# Fitting a nanobody to a SUMO-like protein

How does a binder hold a surface where greasy and charged side chains lie side by side? Our target, small ubiquitin-related modifier 2-like from Ipomoea, presents leucines and phenylalanines among arginines, glutamate and histidine, with a glycine-rich tail nearby. Covering the hydrophobic groups risks burying polar ones, which then need partners in place of water.

Target sequence: MSGDDRMIELFILFHQDGIRSKVRCRRDKMTKILLVAYCDKKQLEYGDIRFLYEGKRLPVKKTPNEMGMKDGDEIEAFMNVQGGGLLAI

Starting nanobody: EVQLVESGGGLVQPGGSLRLSCTASGMSSGRFIMGWYRQAPGNQRELAATILSNGNTNYADSVKGRFTISRDKNTVYLQMNSLKPEDTAVYYCHLYNVGSNGIERSYWGQGTQVTVSS

The predicted pose of the binder on its target:
């Protein structure tokens, strides 16, 4: 594989505001690294955000390679606020 | 398995109205939040409206005042008034579900076409 094949380009959809963000990370590093950086940029607390991939909770310690992720894949982010209303039934 | 059943799309003249509905079936227990996203040709999928269980709603600026989201149990509705050609898109129902066992799932409908054209 050639030069930039160590990197993967993904999208994160933040369901609270509906904004998709293009992100780029190492295929062989824990996905958590990407997610923490995303939260820092959006001025969000990482612990307040739930991340899903292909409709299921993302195992954040796995790498994109271990998850079988492809360029252009989407991660969904949900705000997990107590009393604030994303999750109340 | 959860299934989202959408209806109400179609062709309408500018200034017209449509009402979309979406029912989440196959849910056994837990909490959920529903909403509508849309994707126009050549664009990214974007939020149109969501409704949270506390009754709070959120709307894209481009639809605010024209669209109204509402929910009755596990069915969500999107009333679309004063439709404009720029509202032409595939509208996707979205469900975020948290089961009683804490398992989280996100589901998307197949989409329903809304076309606003004279």
């Amino acid at each position: 594989m050639s030069g930039d094949d160590r990197m993967i380009e993904l999208f994160i959809l933040f369901h609270q505001d509906g904004i998709r963000s293009k992100v780029r990370c190492r295929r062989d590093k824990m996905t958590k690294i990407l997610l923490v950086a995303y939260c820092d940029k959006k001025q969000l607390e990482y612990g307040d955000i739930r991340f899903l991939y292909e409709g299921k909770r993302l195992p954040v310690k796995k790498t994109p390679n271990e998850m079988g992720m492809k360029d252009g894949d989407e991660i969904e982010a949900f705000m997990n606020v107590q009393g604030g209303g994303l999750l109340a039934i | 398995e959860v299934q989202l059943v959408e209806s109400g799309g179609g062709l309408v003249q500018p200034g017209g109205s449509l009402r979309l509905s979406c029912t989440a079936s196959g849910m056994s227990s837990g909490r959920f939040i529903m909403g509508w996203y849309r994707q126009a040709p050549g664009n990214q999928r974007e939020l149109a409206a969501t409704i949270l269980s506390n009754g709070n709603t959120n709307y894209a600026d481009s639809v605010k005042g024209r669209f109204t989201i509402s929910r009755d149990k596990n069915t969500v509705y999107l009333q679309m008034n004063s439709l404009k050609p720029e509202d032409t898109a595939v509208y996707y129902c979205h469900l975020y579900n948290v089961g009683s066992n804490g398992i989280e799932r996100s589901y998307w409908g197949q989409g329903t076409q809304v076309t606003v054209s004279s």

All structures and binding effects here are computed estimates that await experimental confirmation. Numbering runs sequentially along each chain and follows no antibody scheme. Each round makes replacements in the baseline, the best design so far.

1. Binder S29, in CDR1, has no steady contact with the target. Is the nanobody a worse binder after S29F? Yes, it is predicted to bind far worse, and S29 stays. The variant cannot be placed reliably on the target, so contacts offer no explanation.

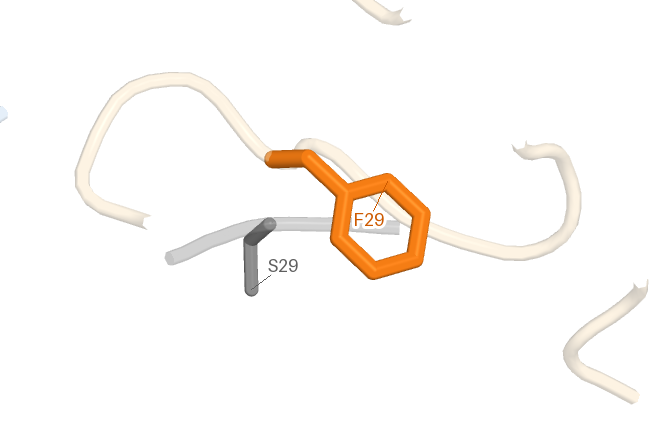
S29F is laid onto the baseline pose, with the old side chain gray and the new one orange; target residues, otherwise blue, are too distant to draw. Only one of the repeated predictions is pictured each time, with dashes for its possible hydrogen bonds; some don't hold up in repeat predictions, and the text doesn't count them.

2. Binder S53 in CDR2 has no steady partner, while R105 in CDR3 rests against target K56. After S53M and R105W, how well does the nanobody bind? Probably much less well, by the prediction, and both are dropped. No dependable complex emerges. Added bulk may be responsible, but we cannot say at which position.

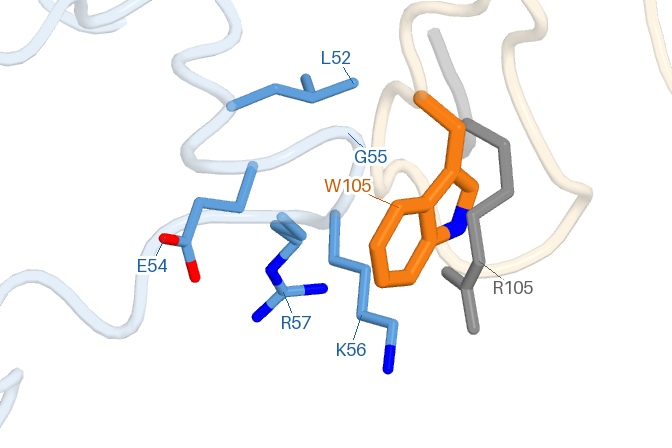
R105W is overlaid on the baseline pose beside target L52, E54, G55, K56 and R57.

3. Binder Y96, in CDR3, lies against target L52 and F78. Does Y96K leave binding intact? No, it severely impairs predicted binding, so the baseline stands. The lysine's contacts are uncertain, but a charge plausibly suits these hydrophobic neighbours poorly, since neither can replace the water it would lose.

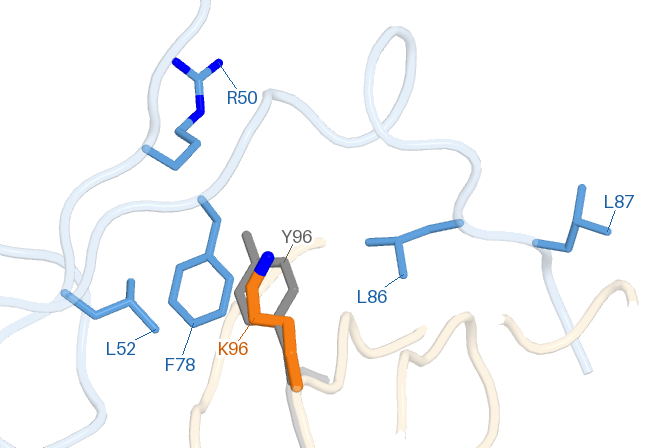
Y96K is shown with target R50, L52, F78, L86 and L87.

4. The binder's own L52, in CDR2, touches G85 and L86 in the target's tail. Gain, loss or no change from L52F? A predicted gain, and F52 enters the baseline. The ring lies against target G85, and elsewhere binder R45 gains a backbone hydrogen bond to target R20. Glycine leaves its backbone exposed, which may suit a flat ring.

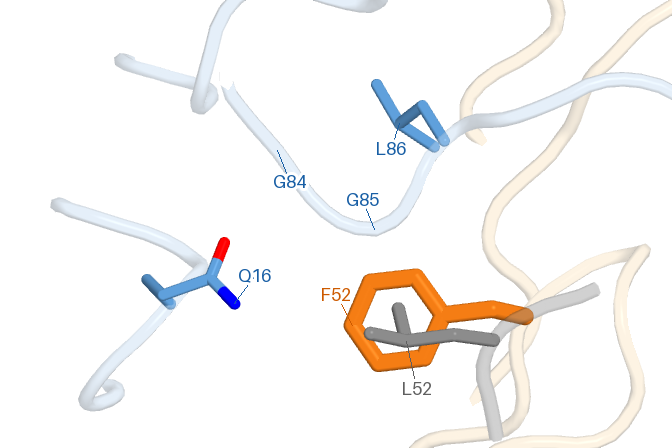
L52F appears with target Q16, G84, G85 and L86.

5. Binder V98, in CDR3, leans on target V81. Does V98P make a worse binder than the baseline? Yes, modelled binding is worse, and valine stays. Proline keeps no steady target contact. It also restricts the backbone and removes an amide hydrogen, so it may bend the loop away from its partner.

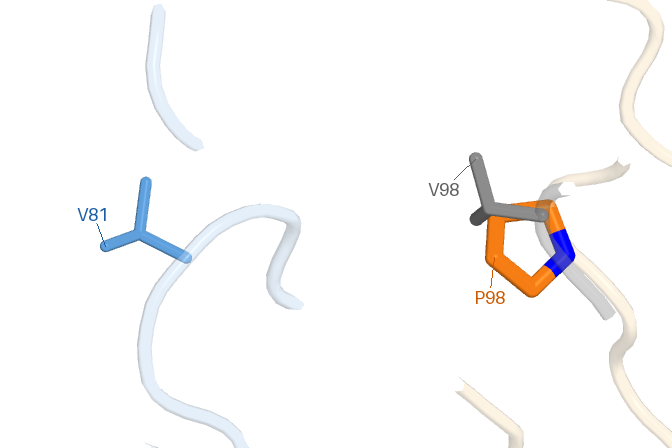
V98P is shown beside target V81.

6. Binder R31 in CDR1 lies along target V81, L86 and L87, while E104 in CDR3 presses against target R50 and forms a salt bridge with it. How well does the nanobody bind after R31L and E104S? It is expected to bind much less well, and neither is kept. No reliable arrangement is found. Serine cannot supply the salt bridge, a plausible cost, although R31L may contribute too.

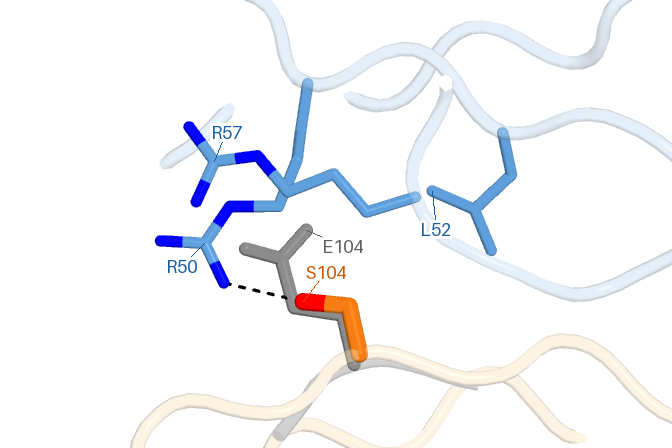
E104S is drawn with target R50, L52 and R57.

7. Binder Y96 now touches target L52, F78 and L86. Does Y96V leave binding intact? Yes, and it improves predicted binding, so V96 joins the baseline. Valine retains the F78 contact. Binder I33 now reaches target F78, F52 meets target Q16, and H94 hydrogen-bonds to target H15. In exchange, binder H94 and S106 leave F78, and W108 loses its hydrogen bond to target E76. Given the lysine result, this position seems to favor an uncharged side chain, and a compact one may let its neighbours settle differently.

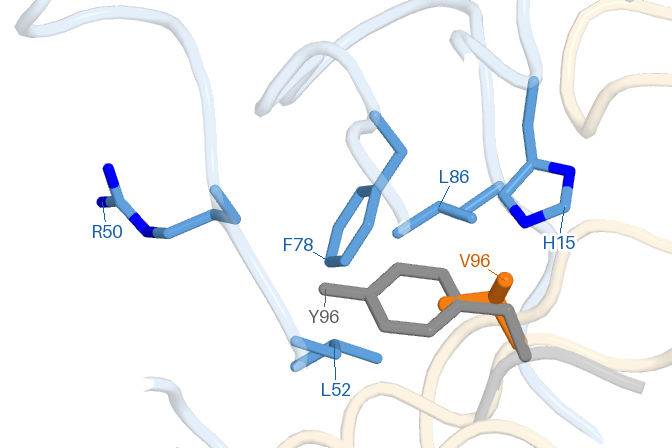
Y96V is shown among target H15, R50, L52, F78 and L86.

8. In this baseline, binder S53 hydrogen-bonds to the backbone of target G85 and L86 and nestles against L86 and L87. Gain, loss or no change from S53T? Essentially no predicted change, so serine remains. Threonine holds none of those contacts steadily, suggesting that this grip on the tail contributes little.

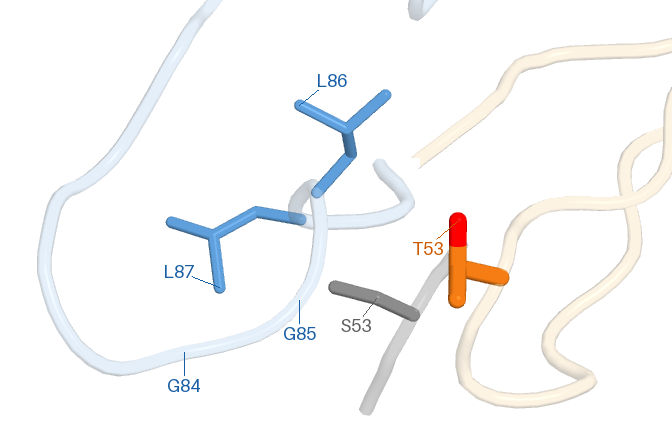
S53T appears with target G84, G85, L86 and L87.

9. Binder T50, in CDR2, only grazes target H15. Is the nanobody a worse binder after T50K? Yes, it is computed to bind far worse, and T50 stays. No trustworthy complex results. Binder Y37, H94 and W108 already gather around target H15, so there may be little room for a long, charged side chain.

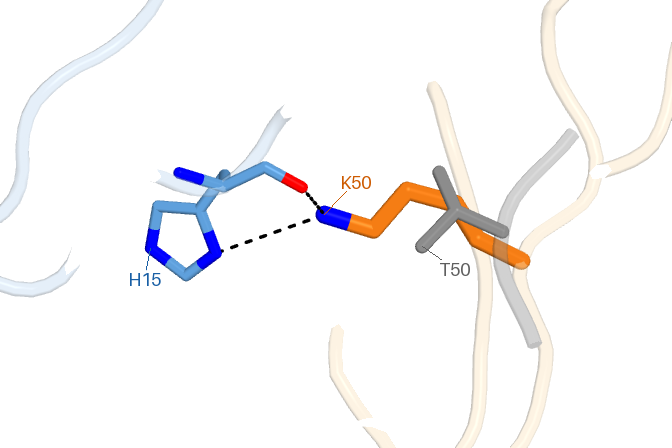
T50K is shown beside target H15.

10. Binder R31 now rests on target L86, and S53 holds the tail from G85 to L87. After R31Y and S53I, how well does the nanobody bind? Much less well, the prediction says, and both are discarded. The new contacts cannot be assigned with confidence. Two bulky, largely hydrophobic side chains may fit poorly here, but their effects cannot be separated.

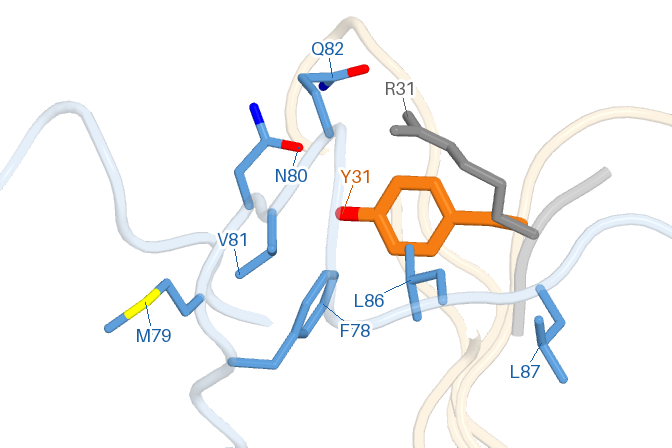
R31Y is laid onto the baseline pose near target F78, M79, N80, V81, Q82, L86 and L87.

11. In CDR2, binder F52 lies against target Q16 and G84, while N54 brushes the tail from G83 to L87. Do F52T and N54D leave binding intact? No, they impair predicted binding, and the baseline holds. T52 has no steady partner, and D54 only skims target G85. Losing the ring's broad surface is a likely cost, though the new charge could also matter.

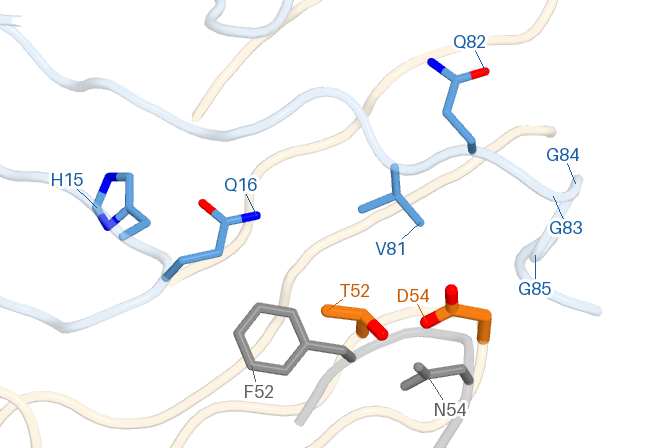
F52T and N54D are drawn with target H15, Q16 and V81 through G85.

12. Binder N54 makes only glancing contact with target G83 through L87. Gain, loss or no change from N54L? A predicted loss, so asparagine stays. Leucine does settle against target G85, so the contacts alone do not explain the result. A neutral polar side chain may suit this position best, which would also fit the round with aspartate.

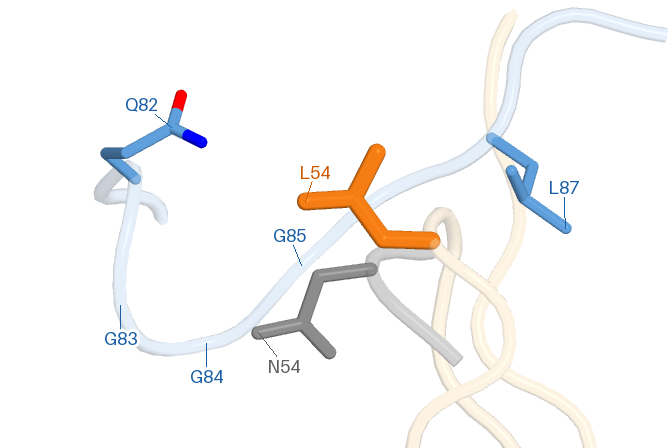
N54L appears with target Q82, G83, G84, G85 and L87.

13. Binder T50 sits just within reach of target H15. Does T50R make a worse binder than the baseline? Yes, modelled binding is far worse, and threonine is retained. The variant finds no convincing placement. Lysine and arginine now agree, suggesting that length, positive charge or both are unwelcome here.

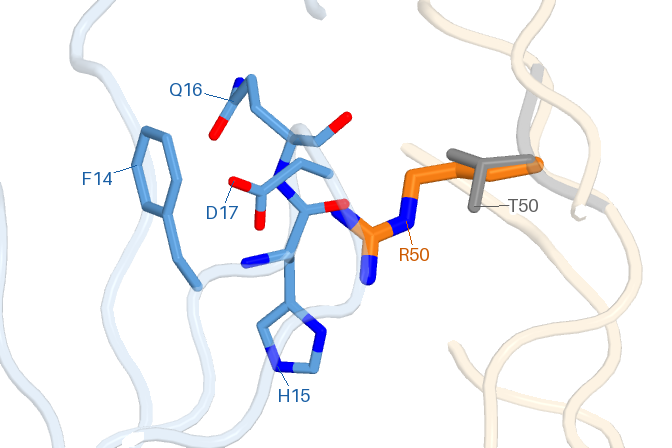
T50R is overlaid on the baseline pose with target F14, H15, Q16 and D17.

14. In CDR1, binder S28 lightly brushes target I89, and R31 rests on target L86. After S28T and R31S, how well does the nanobody bind? Probably better, by the prediction, and both enter the baseline. T28 has no steady contact, but S31 hydrogen-bonds to target N80, while binder F52 and N54 gain contact with target V81. A small polar residue at 31 may let the binder approach the base of the tail, although neither replacement is tested alone.

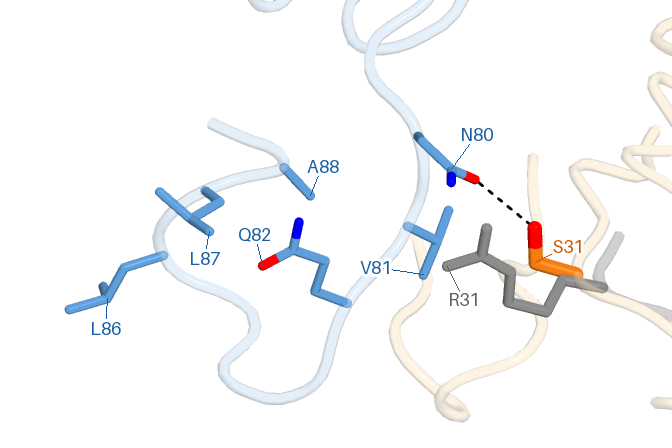
R31S is shown with target N80, V81, Q82, L86, L87 and A88.

15. Binder N58 in CDR2 hydrogen-bonds to the backbone of target Q16, while E104 touches target R50 and F78 and forms a salt bridge with R50. Do N58H and E104D leave binding intact? No, they greatly impair predicted binding, and neither is kept. H58 shifts to target D17, touching it and bonding to its backbone, while D104 retains the glutamate's contacts, including the salt bridge. Elsewhere, the newly gained contacts with target N80 and V81 disappear. Either a shorter acid or a changed backbone partner might shift the whole binder.

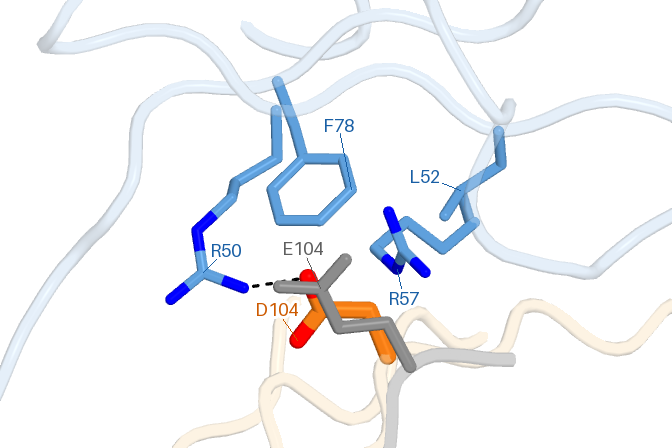
E104D is drawn with target R50, L52, R57 and F78.

16. Binder S29, now between T28 and S31 in the altered CDR1, still has no steady target contact. Gain, loss or no change from S29F in this setting? A large predicted loss, as in the first round, so serine stays. F29 finds no steady partner, binder S31 loses target N80, and binder F52 and N54 lose target V81. The ring may reshape CDR1 and disturb the interface indirectly.

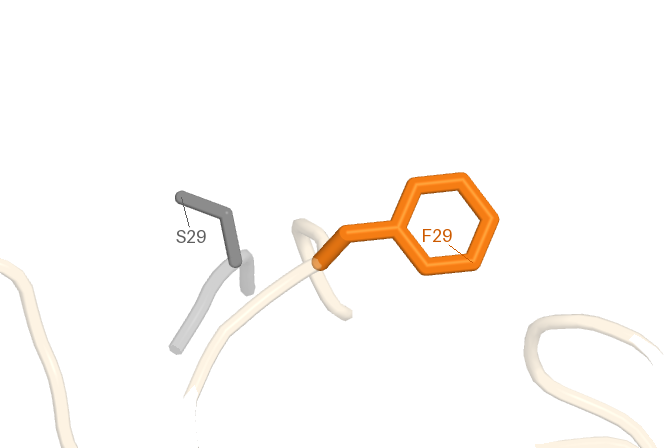
S29F is shown with no target residue near enough to draw.

The best design overall carries S28T, R31S, L52F and Y96V. It is predicted to bind far better than the starting nanobody, with moderate confidence in its modelled interface.

Final nanobody: EVQLVESGGGLVQPGGSLRLSCTASGMTSGSFIMGWYRQAPGNQRELAATIFSNGNTNYADSVKGRFTISRDKNTVYLQMNSLKPEDTAVYYCHLVNVGSNGIERSYWGQGTQVTVSS

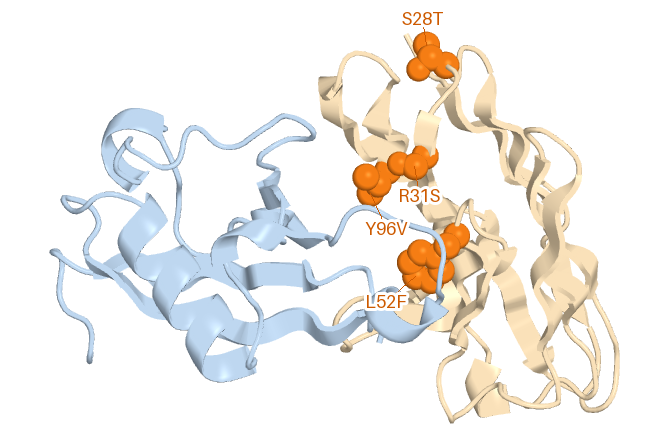
The whole final complex shows the target in pale blue and the binder in pale orange, with side chains that differ from the start as orange spheres.

So what does this target want? The predictions favor compact hydrophobic side chains against target F78, supplied by binder I33, V96 and V98. Aromatic Y37 and W108 in the binder's framework cover target L13 and H15, while binder H94 hydrogen-bonds to target H15 and E76, and S106 to target G55 and E76. Of these binder positions, only 96 and 98 are probed by replacement.

Around that core, the predictions favor an aromatic ring at binder 52 against target Q16 and V81, with asparagine at 54. With less certainty, because the replacements come in pairs, they favor a small polar residue at binder 31 for target N80, asparagine at 58 for the backbone of target Q16, and glutamate at 104 for target R50. In the binder, they argue against long positive side chains at 50, lysine at 96, proline at 98, leucine at 54, and phenylalanine at 29, even though that position makes no steady contact with the target.